The target is a Sel1 repeat family protein from Clostridia, possibly a single domain of it. Its site is mostly helical and mixes hydrophobic side chains with acidic ones.

Target sequence: MRKPKKLRALIKRAKTGNLYAMYQLGICYQLGRRLPQDMNEATARIVRSAEGGYAPAIQWMEDYFFDDNADVQSIS

The starting binder is a nanobody of 116 residues: QLQLVESGGGLVQAGGSLRLSCTASGSPFIMGWFRQGPGKEREFVAYIFWRTGRTYYADSVKGRFTISRDNAKNTLYLQMNSLKSEDTAVYYCAAVSTPRPGGRVWGKGTRVTVSS

Computed backbone of the complex, before any changes:
């Protein structure tokens, strides 16, 4: 499997516990950038980053958790 | 779909304590409590990361409220101590099991009234 050198490095850093890399990999999954979009993988990676204390990941979870627009989508 | 059922609300005197519960039909990534007081906008109270139990609190409740969960029962708790009249609100359980789509889901709310 051929993946861009930058993405392979990101995945490796995330596996070693780098919280920034965990967050960035999650964003890649969220946006479908260099990886197929996968919100389950995005959430899992970003939650792990937030649990380690990485401030942007914590903000991401809070922004989503407080986003009133998500409520509208759950009805329809 | 994730279903949330709150209980434990009621009338309590200032300085008193009350414990709210919220039972979920499945395991979320994050659960928490919001509240809406009379004439006010809904505000965050506390949340917990389900897997690890890591917690966050609004400044207004820090030190007085404790959020916790029981993974075996899929139940979220809010222990409210040293209650004040400004804690009077409808308390809503909320959960996130996927950020998109389906997003954040809500319980029906449970009313807490703190009297002088």
């Amino acid at each position: 499997m051929r993946k861009p050198k930058k993405l392979r490095a990101l995945i490796k850093r995330a596996k070693t516990g780098n919280l920034y890399a965990m967050y960035q990999l999650g964003i890649c999954y969220q946006l479908g950038r260099r990886l197929p979009q996968d919100m389950n993988e995005a959430t899992a990676r970003i939650v792990r980053s937030a649990e380690g204390g990485y401030a942007p990941a914590i903000q991401w979870m809070e922004d989503y958790f407080f986003d009133d627009n998500a409520d509208v989508q759950s009805i329809s | 779909q994730l279903q949330l059922v709150e209980s434990g609300g009621g009338l309590v005197q200032a300085g008193g304590s009350l414990r709210l519960s919220c039972t979920a039909s499945g395991s979320p990534f994050i659960m928490g409590w919001f509240r809406q007081g009379p004439g006010k906008e809904r505000e965050f109270v506390a949340y917990i990361f389900w897997r690890t139990g890591r917690t966050y609190y609004a400044d207004s409740v820090k030190g007085r409220f404790t959020i916790s969960r029981d993974n075996a029962k899929n139940t979220l708790y809010l222990q409210m101590n040293s209650l004040k009249s400004e804690d009077t609100a409808v308390y809503y359980c909320a959960a996130v099991s996927t950020p998109r789509p389906g997003g954040r889901v809500w319980g029906k709310g449970t009313r807490v009234t703190v009297s002088s």

All structures and outcomes here are computed predictions, with nothing measured in an assay. Numbering runs sequentially along each chain, not by an antibody scheme, and residues belong to the binder unless marked as the target's. Each trial mutates the parent, the best design so far, and only improvements are carried forward.

Trial 1. Do G to M at position 103 and R to H at 104 do anything to binding?

Result: Yes, they weaken predicted binding. The parent's G103 backbone hydrogen-bonds to target Y64, while R104 bonds to the target backbone and forms salt bridges with target D68 and D71. The variant cannot be placed reliably, so neither mutation can be singled out.

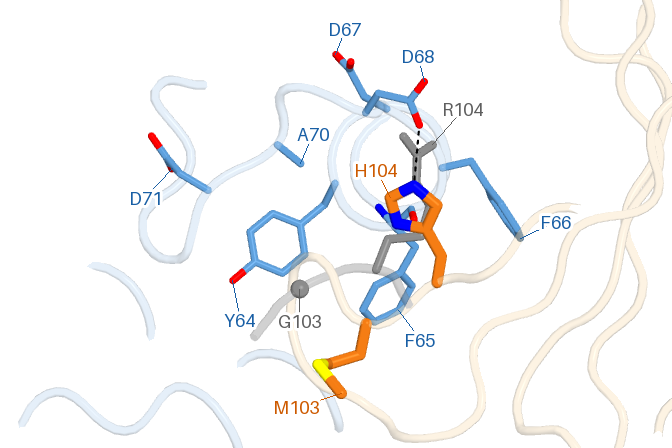
R to H at 104 and G to M at 103, old side chains gray and new orange, with target residues including Y64, D68 and D71 in blue. Throughout, dashed lines are the polar contacts of just the one model drawn; the discussion ignores those that don't recur across predictions.

Trial 2. How do F to Y at position 49 and Y to A at 56 rate as modifications?

Result: Neutral, the prediction suggests. Y49 keeps the ring against target V47, A50 and E51, though it loses target M61. Y56 only grazes the target, which may be why shortening it is tolerated.

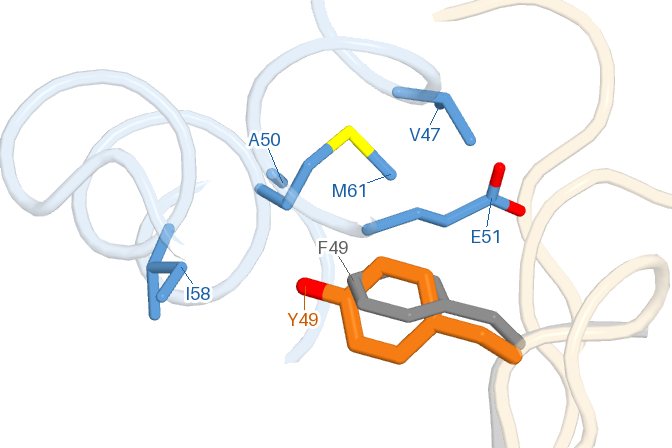
F to Y at 49, with target V47, A50, E51 and M61.

Trial 3. Is the variant with T to I at position 52 and R to V at 104 a stronger binder?

Result: No, it is predicted to bind about as well. I52 still meets target E51. V104 retains target F66 but gives up arginine's hydrogen bonds and salt bridges. The binder shifts, bringing I30 and V96 onto target F66, which may compensate.

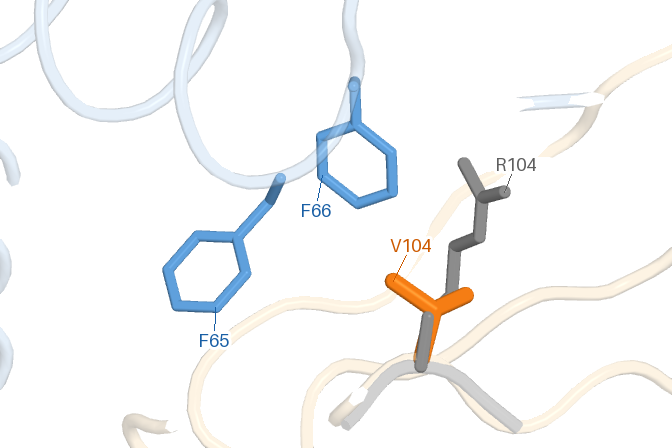
R to V at 104, with target F65 and F66 and the old binder overlaid on the new pose.

Trial 4. Do F to M at position 29 and A to D at 94 affect binding at all?

Result: Yes, computed binding weakens, and no dependable pose emerges. In the parent, F29 rests on target T43 and V47, and A94 on target F65. Burying a charge against that phenylalanine is a plausible cost, though the lost ring at 29 may also matter.

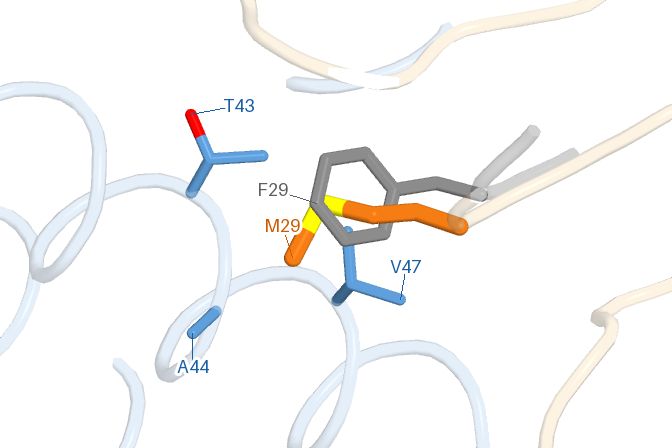
F to M at 29, with target T43, A44 and V47.

Trial 5. How would you rate Y to P at position 56 with P to N at 99?

Result: Most likely neutral for predicted binding. Position 56 stays marginal. P99 lies against target M39, T43, W60 and Y64, whereas N99 only brushes target N40. R51 gains contact with target E51, but the contacts do not clearly explain why so much packing is dispensable.

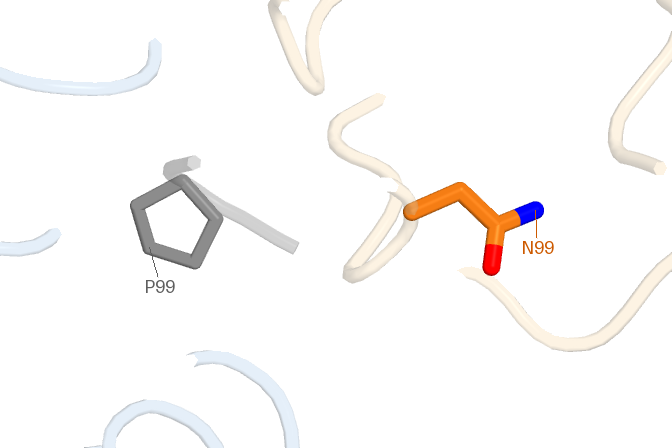
P to N at 99, with the old binder overlaid on the new pose and no target residue near enough to draw.

Trial 6. Do T to I at position 52, V to T at 96, G to S at 103 and R to L at 104 make a stronger binder?

Result: No, a weaker one is predicted, with no reliable placement. Threonine brings a hydroxyl where V96 meets target Y64 and F65, and leucine cannot make R104's salt bridges. Either may contribute, although trial 3 shows that losing the arginine can be tolerated.

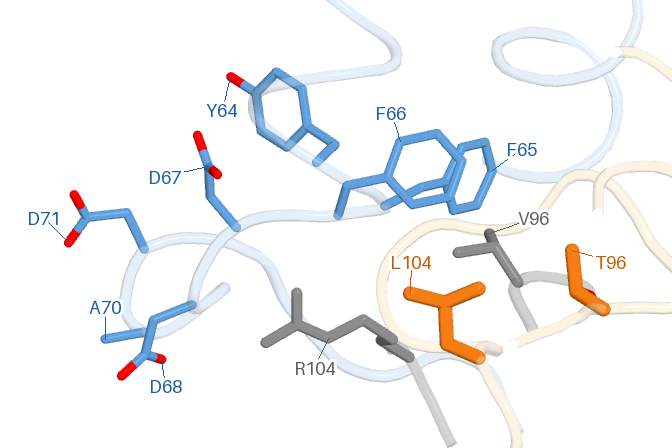
R to L at 104 and V to T at 96, with target Y64, F65, D68 and D71.

Trial 7. Do F to Y at position 29 and T to V at 52 change binding?

Result: Yes, they strengthen predicted binding, and this variant becomes the parent. Y29 keeps target T43 and V47, and V52 keeps target E51. Neighbouring R51 now lies against target R48 and E51, so these similarly shaped replacements may help indirectly.

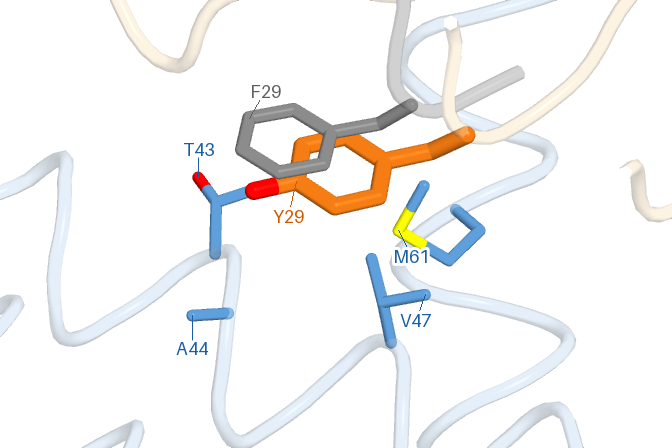
F to Y at 29, with target T43, A44, V47 and M61.

Trial 8. How do Y to T at position 29, Y to D at 47, Y to L at 56 and P to S at 101 rate?

Result: Harmful, by prediction. Y47 hydrogen-bonds to target E62, whereas D47 sets a negative charge beside that acid, probably repelling it. T29 loses target T43, and S101 loses target Q73. New contacts, including L56 on target F66, apparently fall short.

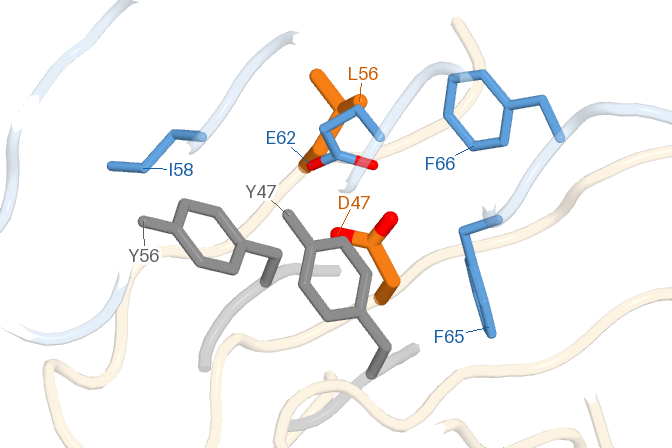
Y to D at 47 and Y to L at 56, with target I58, E62, F65 and F66.

Trial 9. Is the variant with I to E at position 30 and R to L at 104 a stronger binder?

Result: No, it is predicted to be far weaker, and its pose is uncertain. I30 sits on target M61 and F65, a greasy surface likely to disfavor glutamate. Leucine also removes the charge that pairs with target D68.

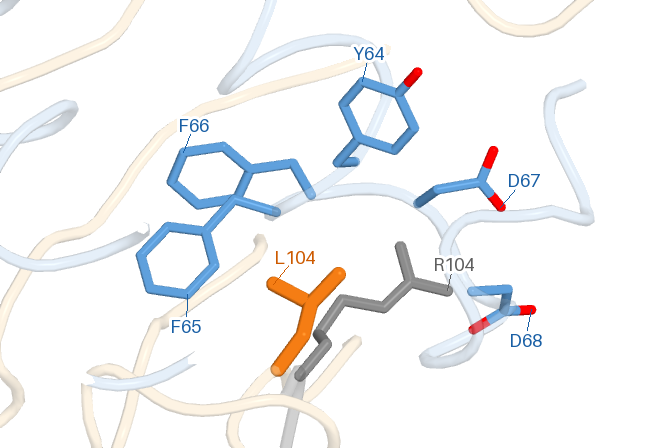
R to L at 104, with target Y64 through D68.

Trial 10. Do Y to R at position 47, F to K at 49, V to K at 52 and P to H at 101 alter binding?

Result: Yes, modelled binding weakens greatly, leaving no trustworthy pose. The parent's rings at 47 and 49 together cover target M61, F65 and F66. Positive side chains probably replace that packing poorly, even with target E51 and E62 nearby.

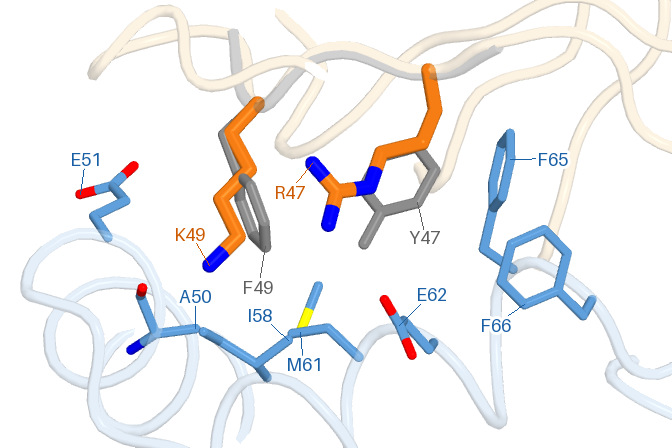
Y to R at 47 and F to K at 49, overlaid on the parent's pose, with target E51, M61, E62 and F65.

Trial 11. How would you rate Y to W at position 29, R to N at 51, V to R at 52 and G to W at 102?

Result: Most likely harmful to predicted binding. N51 trades a salt bridge with target E51 for a hydrogen bond, while R52 still touches that residue. W102 loses glycine's backbone bond to target A70 but reaches target M39, T43 and Y64, and W29 adds target A44. Extra packing does not guarantee improvement.

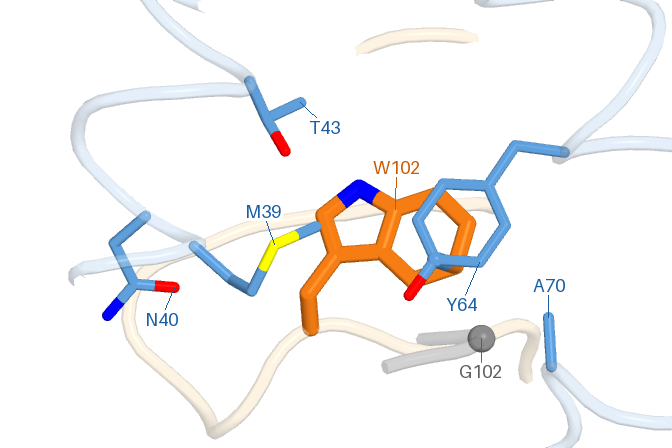
G to W at 102, with target M39, T43, Y64 and A70 and the old binder overlaid on the new pose.

Trial 12. Do G to F at position 102 and R to F at 104 make a stronger binder?

Result: No, it is expected to be weaker. Both rings reach target F65, but the backbone bond to target A70 and R104's polar links disappear. The binder shifts and Y47 loses its packing on target E62 and F65, suggesting that the added bulk disturbs the fit.

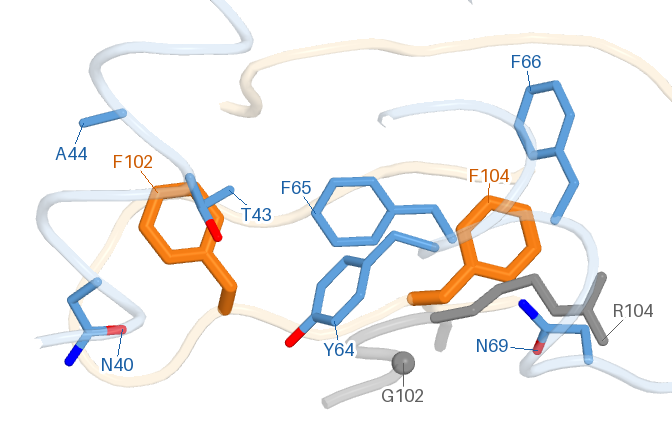
R to F at 104 and G to F at 102, with target N40, T43, F65 and F66.

Trial 13. Do F to W at position 49, V to T at 96, G to S at 103 and R to L at 104 do anything to binding?

Result: Yes, predicted binding drops sharply, with no settled pose. Three mutations recur from trial 6, again putting a polar group where V96 meets target F65. Tryptophan may also be too large for F49's place on target A50 and M61.

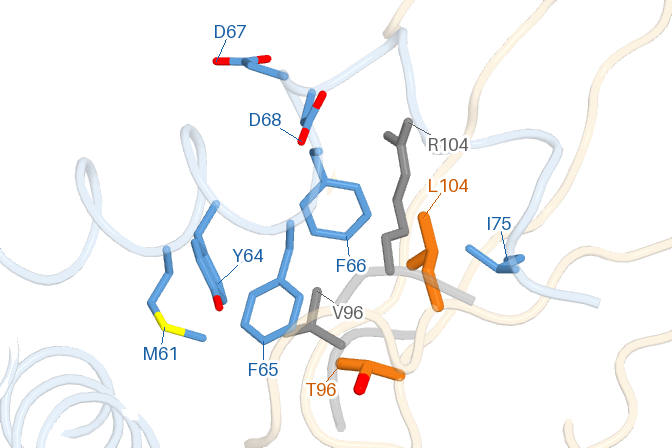
R to L at 104 and V to T at 96, with target M61, Y64, F65 and D68.

Trial 14. How do I to V at position 30, V to I at 96, R to S at 100 and G to S at 103 rate?

Result: Beneficial, by prediction, and all four enter the parent. V30 keeps target M61 and F65, while the larger I96 extends from target F65 to M61 and Y64, plausibly filling that hydrophobic patch better. The S103 backbone bonds to target Y64, and position 100 stays peripheral.

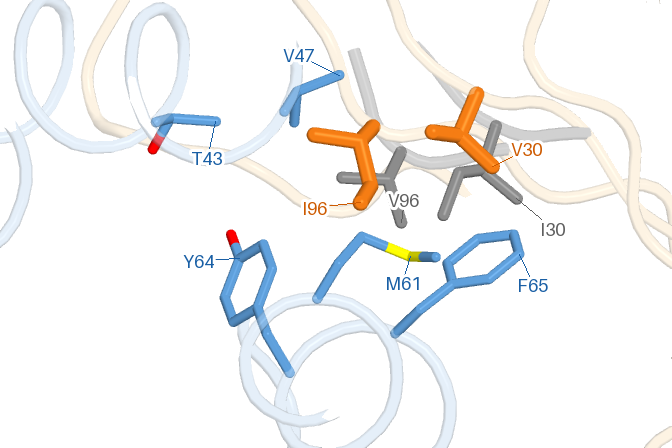
V to I at 96 and I to V at 30, with target M61, Y64 and F65.

Trial 15. Is the variant with V to W at position 30 and F to K at 49 a stronger binder?

Result: No, it is computed to be much weaker and cannot be positioned with confidence. V30 and F49 both touch target M61 in the parent. Tryptophan may crowd this area, while lysine brings charge to a largely nonpolar surface.

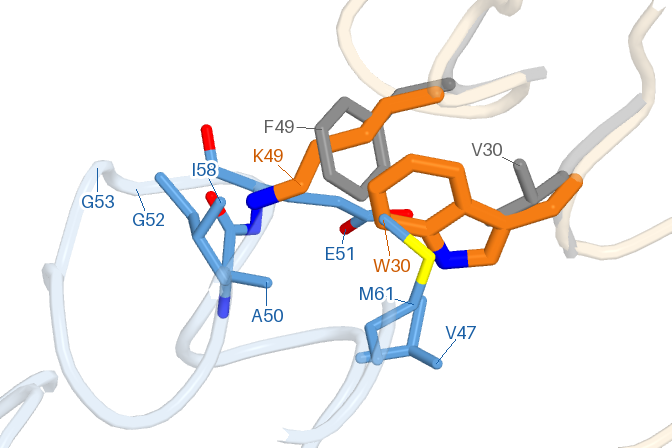
F to K at 49 and V to W at 30, overlaid on the parent's pose, with target V47, A50, E51 and M61.

Trial 16. Do R to I at position 51 and S to V at 103 affect binding?

Result: Yes, they greatly weaken predicted binding. I51 loses the salt bridge to target E51, V103 loses the backbone bond to target Y64, and Y47 lets go of target E62. These losses seem to outweigh any relief from removing a positive charge near target R48.

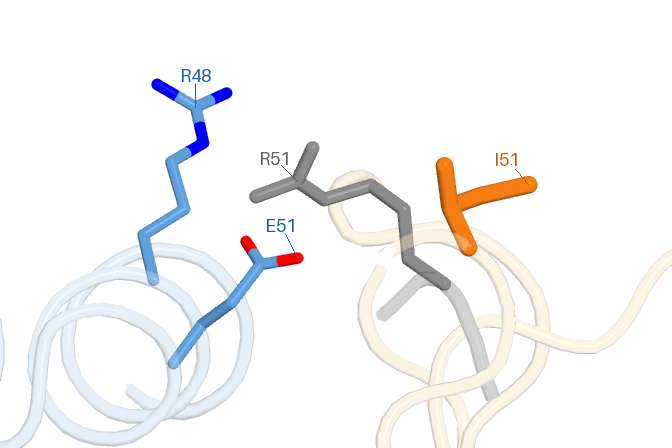
R to I at 51, with target R48 and E51.

Trial 17. How would you rate P to T at position 99 with G to A at 102?

Result: Strongly beneficial in the prediction, and both join the parent. A102 keeps glycine's backbone bonds to target N40 and Y64 and adds packing against target M39 and N40. T99 has no lasting contact, but removing proline may help the loop settle, as P101 now rests on target N40. Neither mutation is tested alone.

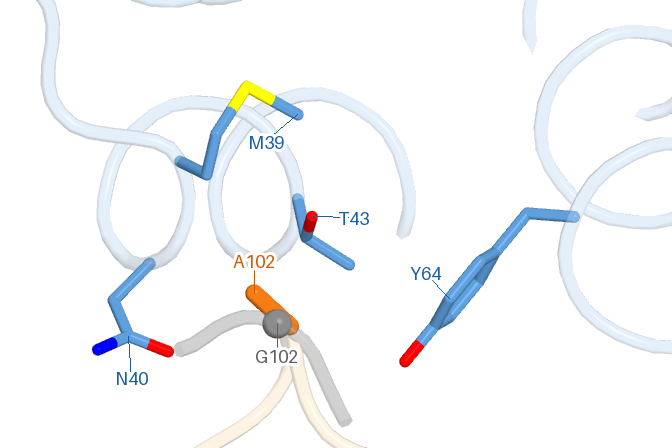
G to A at 102, with target M39, N40, T43 and Y64.

Trial 18. Do F to L at position 49, V to I at 52, S to G at 100 and P to A at 101 make a stronger binder?

Result: No, a far weaker one is predicted. A101 gives up proline's packing on target N40, T43 and A44 and its backbone bond to target Y64, and L49 loses target A50. I52 keeps target E51 and G100 gains a backbone bond to target N40, apparently too little to compensate.

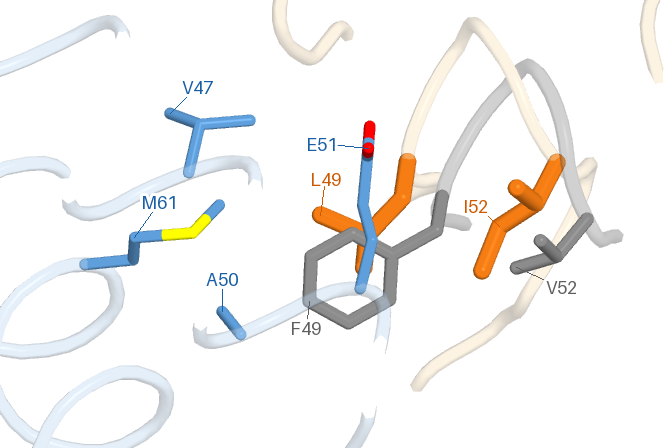
F to L at 49 and V to I at 52, with target V47, A50, E51 and M61.

The best design comes from trial 17 and is predicted to bind far better than the start. It combines the mutations of trials 7, 14 and 17: QLQLVESGGGLVQAGGSLRLSCTASGSPYVMGWFRQGPGKEREFVAYIFWRVGRTYYADSVKGRFTISRDNAKNTLYLQMNSLKSEDTAVYYCAAISTTSPASRVWGKGTRVTVSS

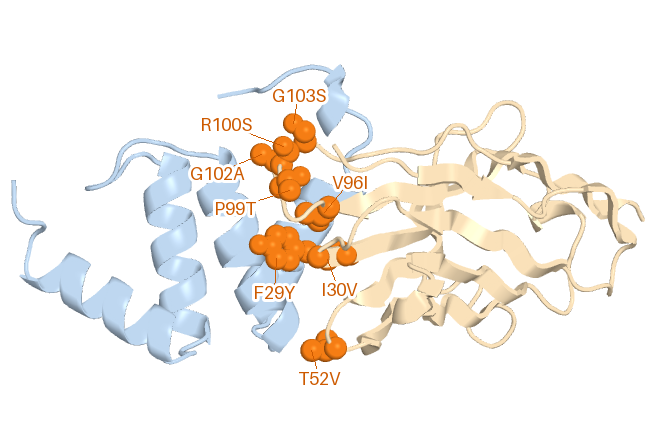
The final complex, with the target pale blue, the binder pale orange and side chains that differ from the start as orange spheres.

The predictions favor a well-fitted hydrophobic cover over target V47, M61, Y64, F65 and F66. It comes from aromatic rings at binder positions 29, 34, 44, 47 and 49 and modest aliphatic side chains at 30, 94 and 96. Compact P101, A102 and S103 add backbone bonds to target Y64.

Around that cover, they favor polar partners for the target's acids: Y47 for target E62, R51 for target E51, R42 for target D68 and R104 for target D71, though valine at 104 is tolerated in one combination.

They disfavor charges at 30, 47, 49 and 94, threonine at 96, large rings at 30 and 102, and replacing P101. Every trial changes several residues together, so each of these preferences remains an inference.